# Varying a minibinder against cytochrome c oxidase assembly factor 6

The target was cytochrome c oxidase assembly factor 6 from Agaricomycetes.

Target sequence: MGWFSSAPKKEEGAPNRQDRQKCWEARDAYFACLDDAGVVKAGEEGKACSKEKRLYEDNCARSWIDYFNQRRIIAEAQKDRLSRVSEKK

Starting minibinder: NKQLEDMADALPGVPEGERDDYVAQTLVVIGQHINDAANNDDFGMLRFIIRILQRLIKAAADDADNVAFFQGEIAFVQRLLQ

In silico complex, binder last:
Amino acid sequence: MGWFSSAPKKEEGAPNRQDRQKCWEARDAYFACLDDAGVVKAGEEGKACSKEKRLYEDNCARSWIDYFNQRRIIAEAQKDRLSRVSEKK
Amino acid sequence: NKQLEDMADALPGVPEGERDDYVAQTLVVIGQHINDAANNDDFGMLRFIIRILQRLIKAAADDADNVAFFQGEIAFVQRLLQ
């Protein structure tokens, strides 16, 4: 008789937003640490930021990590290109 | 670019537990295209990317965090179009 109770997402305690917020907060902490260390590429900081990196990788799915790291590099590359802009299109 | 359209169109059918990873995989592909298009002044591709992000926003309508995230990515690409 429990056919209604098989819909658990309505069962209270839908805390899925905390998981995403934790990922994005961990990302911000790790990148702020990299900024402070003067490192653009994730992985070049050596043993600095190890706690922040672990939390980042524990709370974010791998594909999000790949995107966030890539986005950081793209933003740096566009700064160099923008400084060479000769016309607007 | 059919790949990006197909990925965006499939998002509403992706199970809740797999949705965040699916979105991230789509964003990785988008980021590769952003970088290449900006380096080659391919403004058609940059405008296409904005269209894909708008499609993702519609697919994520009930997820305010993802909507806000995609809107931020649109603004970034729009600055490249200046």
């Amino acid at each position: 008789m429990g056919w209604f109770s098989s819909a658990p997402k309505k069962e209270e305690g839908a805390p899925n937003r905390q998981d995403r917020q934790k990922c994005w907060e961990a990302r911000d902490a790790y990148f702020a640490c990299l900024d402070d260390a003067g490192v653009v590429k994730a992985g070049e900081e050596g043993k600095a930021c190890s706690k922040e990196k672990r939390l980042y990788e524990d709370n974010c799915a791998r594909s999000w990590i790949d995107y966030f790291n890539q986005r950081r590099i793209i933003a740096e590359a566009q700064k160099d290109r923008l400084s060479r802009v000769s016309e607007k299109k | 670019n059919k790949q990006l359209e197909d990925m965006a169109d499939a998002l509403p059918g992706v199970p809740e537990g797999e949705r965040d990873d699916y979105v991230a995989q789509t964003l990785v592909v988008i980021g590769q295209h952003i970088n290449d298009a900006a380096n080659n002044d391919d403004f058609g591709m940059l405008r296409f990317i904005i269209r894909i992000l708008q499609r993702l926003i519609k697919a994520a309508a009930d997820d305010a965090d993802n909507v806000a995230f995609f809107q931020g990515e649109i603004a970034f690409v729009q600055r490249l179009l200046q």

All structures and outcomes described here were predicted by computer, and none was measured in an experiment.

## The contact face of helix 2

The first step, Q32K on the binder's helix 2, left predicted binding about the same. Gln32 only grazed target Gln70, and lysine did no more, so the added charge apparently found no use. The starting design remained the current lead.

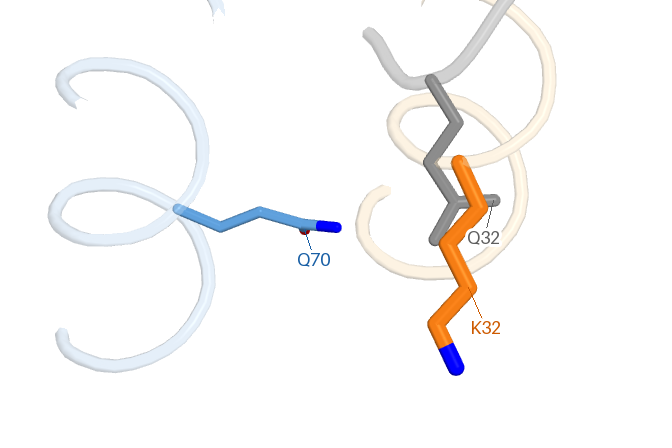
Q32K beside target Gln70, with the old side chain in gray, the new one in orange and the target in blue. Only one of the repeated predictions is pictured each time, with dashes for its possible hydrogen bonds; some don't hold up in repeat predictions, and the text doesn't count them.

N39S, farther along the helix, also made little difference to predicted binding. Binder Asn39 had brushed target Gln78 and Arg81, while the shorter serine reached only Gln78. Elsewhere, binder Asp65 slipped off target Trp24 without evident cost.

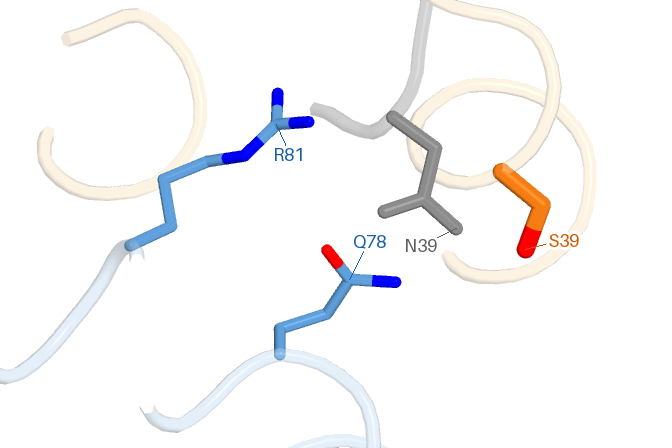
N39S near target Gln78 and Arg81.

With D21N, early in helix 2, the design was predicted to bind about as tightly as before. Binder Asp21 had hydrogen-bonded to target Ser63, whereas asparagine made no lasting contact, suggesting that this bond contributed little.

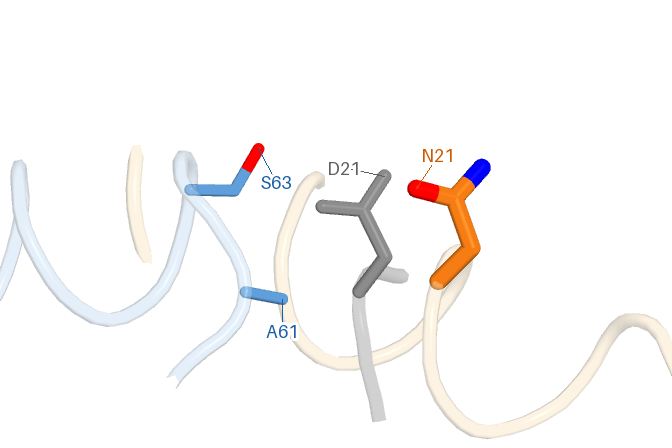
D21N with target Ala61 and Ser63.

## The ends of helix 4

D65F, near the start of binder helix 4, was predicted to bind more tightly. Aspartate had formed a salt bridge with target Arg17, hydrogen-bonded to Gln21 and rested on Trp24. Phenylalanine instead lay against target Arg17, Arg20 and Trp24, plausibly because an aromatic ring suits both tryptophan and the flat, charged ends of arginines. Binder Asn35 also gained a hydrogen bond to target Gln78. This variant became the current lead.

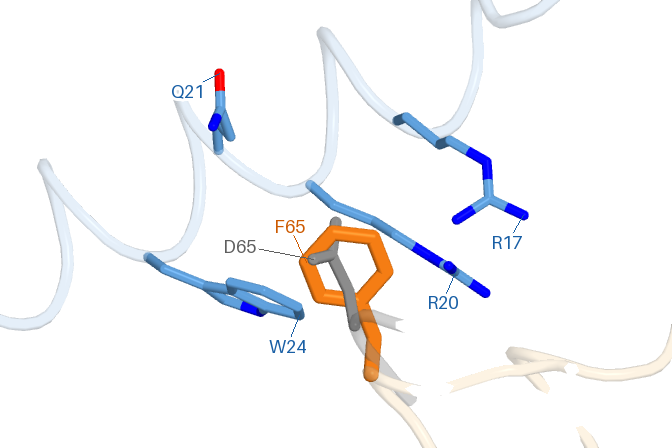
D65F among target Arg17, Arg20, Gln21 and Trp24.

At the helix's other end, L80E left predicted affinity essentially unchanged and was not kept. Leucine had leaned on target Gln78 and Leu82. Glutamate gave up Leu82 but hydrogen-bonded to Gln78 and formed a salt bridge with target Arg81. Nearby, binder Asn35 and Asn39 switched their hydrogen bonds from Gln78 to Arg81. The polar gains may have roughly balanced the losses.

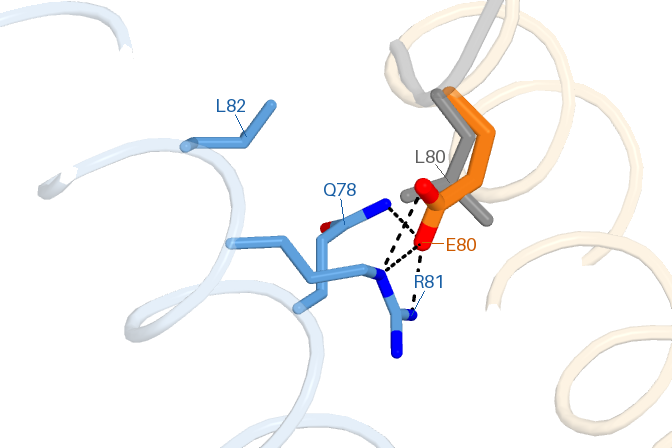
L80E beside target Gln78, Arg81 and Leu82.

## Around target Arg20 and Trp64

The next step, A24S in helix 2, was predicted to bind more weakly and was dropped. Binder Ala24 sat against target Ser63 and Trp64. Serine kept those contacts and added a hydrogen bond to Ser63, but the backbone hydrogen bond between binder Asp20 and target Trp64 disappeared. Even an extra hydroxyl may have disturbed this close fit.

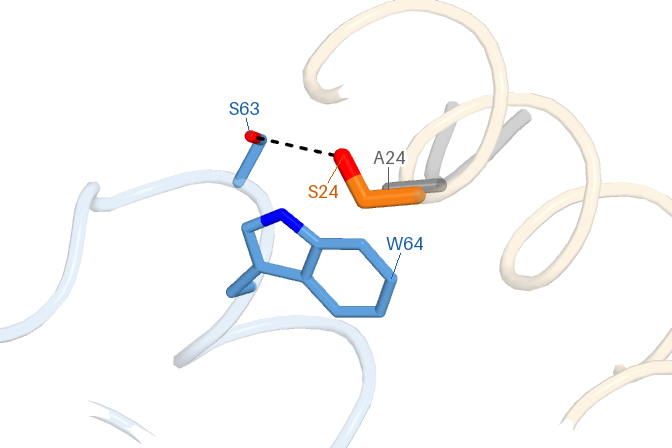
A24S against target Ser63 and Trp64.

D20Y and V28T, both in helix 2, together gave a design predicted to bind more tightly. Binder Tyr20 traded aspartate's salt bridge with target Arg20 for packing against Pro15, Arg20 and Trp64, keeping the backbone bond to Trp64. Binder Thr28 lost valine's contacts with target Asp66 and Tyr67 but retained a backbone hydrogen bond to Gln70. The broad tyrosine ring offered a plausible explanation, though this step could not separate the mutations. Both entered the current lead.

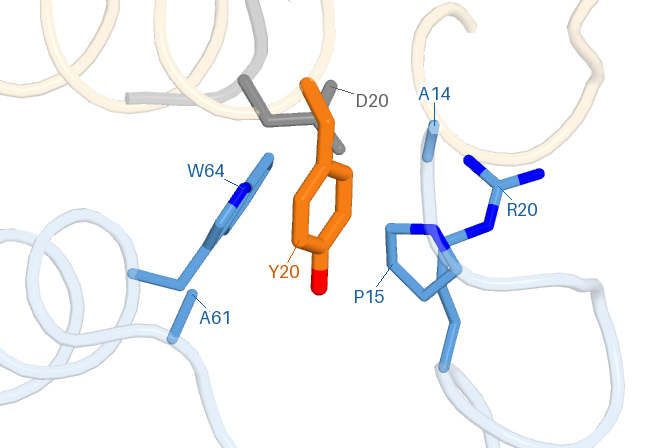
D20Y with target Ala14, Pro15, Arg20, Ala61 and Trp64.

F65D then put aspartate back in helix 4, and the design was predicted to bind more tightly still. Binder Asp65 lost the ring's contact with target Arg17, stayed against Arg20 and Trp24, and formed a salt bridge with Arg20. Binder Tyr20 also gained a hydrogen bond to target Trp24.

Opposite mutations at position 65 had thus each helped in a different background. Perhaps removing binder Asp20 had left target Arg20 in need of another acidic partner. The current lead now carried Tyr20, Thr28 and Asp65.

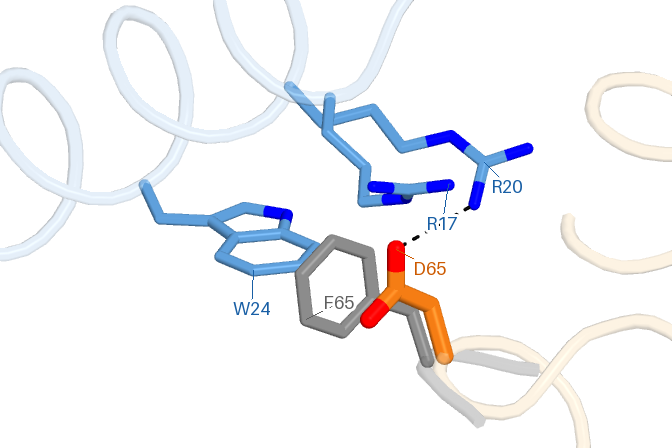
F65D beside target Arg17, Arg20 and Trp24.

## From target Ser63 to Arg71

Combining A24M in helix 2 with E73V in helix 4 produced a variant predicted to bind far more weakly. Methionine extended position 24's contacts to target Tyr67, but target Trp64 lost its backbone bond with binder Tyr20 and its packing with binder Val23. Binder Glu73 had hydrogen-bonded to target Tyr67 and formed a salt bridge with Arg71, whereas valine merely skimmed Tyr67. Crowding, lost polar bonds or both could have been responsible.

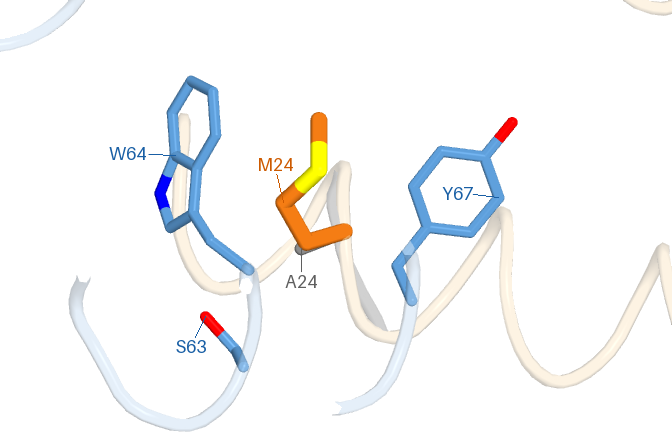
A24M with target Ser63, Trp64 and Tyr67.

L27R with E73R was likewise predicted to bind much more weakly. In the current lead, Leu27 of binder helix 2 rested on target Trp64 and Tyr67. The variant could not be placed reliably, so its contacts were unknown. On chemical grounds, one arginine may have brought charge into a hydrophobic contact, while the other may have repelled target Arg71.

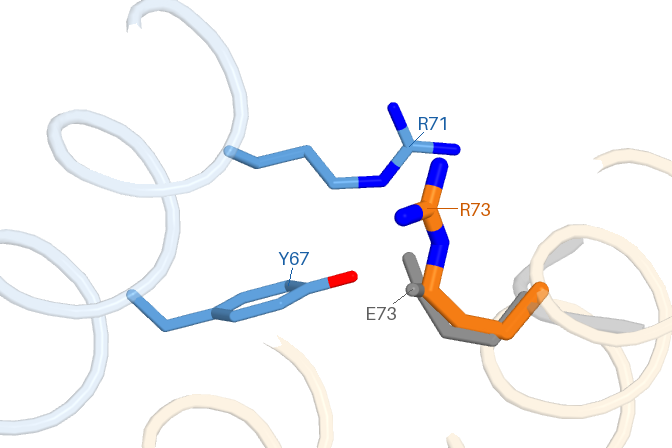
E73R near target Tyr67 and Arg71, with the variant overlaid on the earlier design's pose.

T28K had little effect on predicted binding. Lysine kept the backbone bond to target Gln70 and touched Asp66 without forming a salt bridge. Binder Asp65 picked up a salt bridge with target Arg17, but the current lead stood.

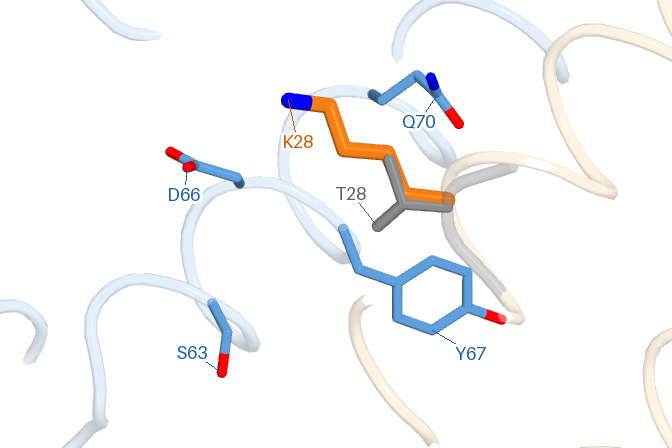
T28K among target Ser63, Asp66, Tyr67 and Gln70.

The step pairing A24T with G72D was predicted to bind far more weakly. Threonine replaced alanine's packing on target Ser63 and Trp64 with a hydrogen bond to Trp64. Binder Tyr20 lost its bond to target Trp24 and exchanged its backbone bond to Trp64 for a different hydrogen bond. In helix 4, binder Asp72 made a backbone hydrogen bond to target Arg71, which glycine had hardly reached. A poor fit for branched threonine would match the other results at position 24, although Asp72 could have shared the blame.

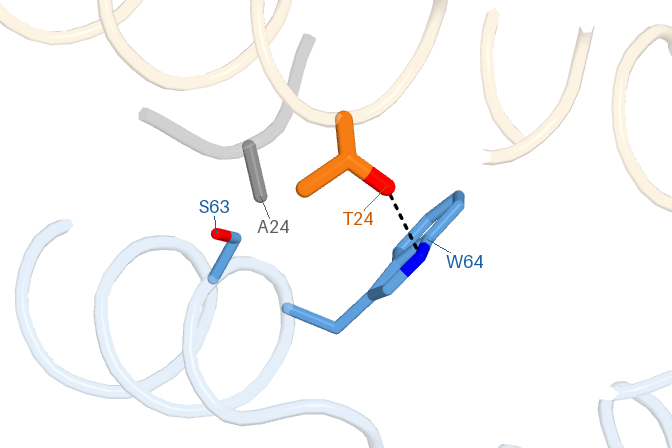
A24T beside target Ser63 and Trp64.

## The flanks of the target's aromatic patch

Y20D with V77I was predicted to bind about as tightly as the current lead, which stayed in place. Binder Asp20 restored the salt bridge with target Arg20 and kept the backbone bond to Trp64, perhaps making up for the missing ring. At position 77 in helix 4, neither valine nor isoleucine consistently met the target.

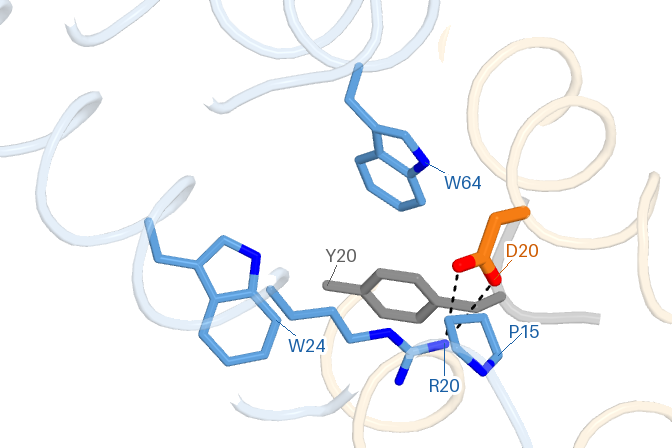
Y20D with target Pro15, Arg20, Trp24 and Trp64.

Predicted affinity also held steady with F76H in helix 4. Phenylalanine had covered target Ile74, Ala75 and Gln78, while histidine only brushed Ile74. Binder Glu73 lost its salt bridge with target Arg71, and binder Gln32 gained a hydrogen bond to target Gln70. The contacts did not explain why the losses cost so little.

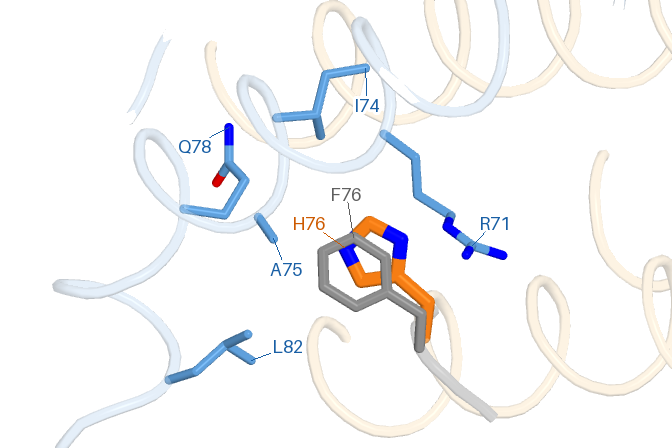
F76H near target Arg71, Ile74, Ala75, Gln78 and Leu82.

T28V brought no clear change in predicted binding and was not carried forward. Valine regained its packing against target Asp66 and Tyr67. The backbone bond to target Gln70 persisted with valine, threonine and lysine alike, which may explain this position's tolerance.

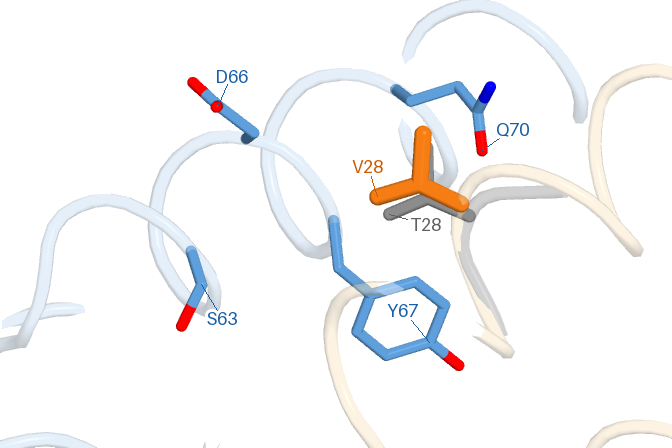
T28V among target Ser63, Asp66, Tyr67 and Gln70.

With N39Y and D65L together, the binder was predicted to bind much more weakly. Binder Asn39 had hydrogen-bonded to target Gln78, but tyrosine found no stable partner. Binder Leu65 stayed on target Trp24 and lost Arg20, which both phenylalanine and the current lead's aspartate had engaged. The bonds from binder Thr28 to target Gln70 and from binder Asn35 to target Gln78 also vanished. Either mutation could have driven the decline.

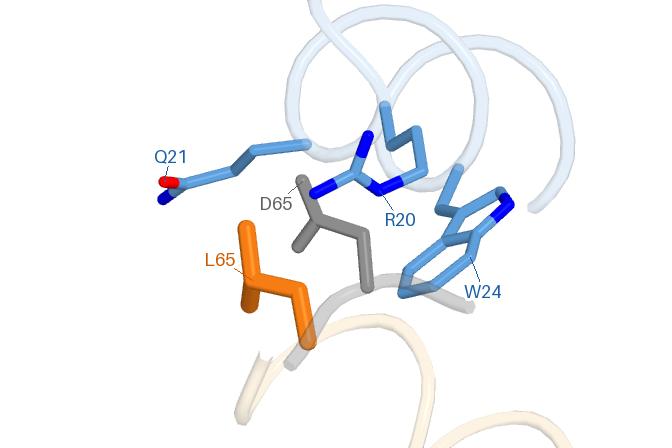
D65L with target Arg20, Gln21 and Trp24, with the old binder overlaid on the new pose.

## The whole interface

The best design overall was the one reached with F65D. It differed from the start only by D20Y and V28T and was predicted to bind far more tightly. Neither mutation could take sole credit, since reversing V28T alone, or D20Y alongside V77I, changed little.

Final design: NKQLEDMADALPGVPEGERYDYVAQTLTVIGQHINDAANNDDFGMLRFIIRILQRLIKAAADDADNVAFFQGEIAFVQRLLQ

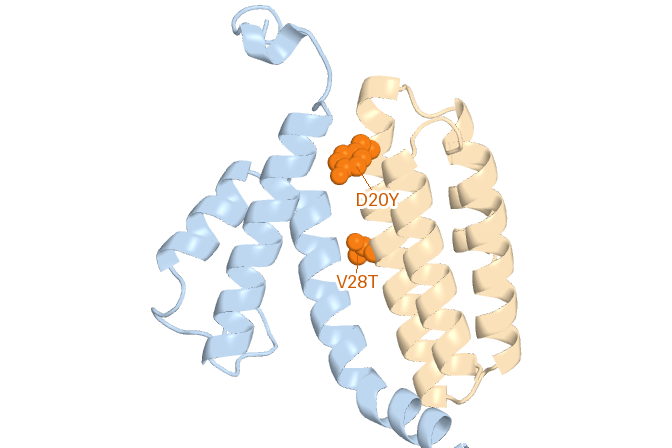
The final complex, with the target in pale blue, the binder in pale orange and the D20Y and V28T side chains as orange spheres.

The predictions favored a binder whose helices 2 and 4 covered the target's aromatic patch of Trp24, Trp64, Tyr67 and Phe68. Binder Val23, Ala24, Leu27 and Phe69 supplied the hydrophobic surface, though Val23 and Phe69 were never varied. Position 24 appeared to need a small, nonpolar side chain, and glutamate at 73 suited target Tyr67 and Arg71.

Around target Arg20, the favored arrangement was an aromatic ring at binder position 20 with acids at 63 and 65, and the choice at 65 depended on the rest of the design. Binder positions 21, 28, 32, 76 and 80 tolerated the single substitutions tried.

The predictions argued against enlarging binder Ala24. With less certainty, because these mutations came in pairs, they also disfavored a charge at 27 or 72, valine or arginine at 73, and tyrosine at 39 combined with leucine at 65.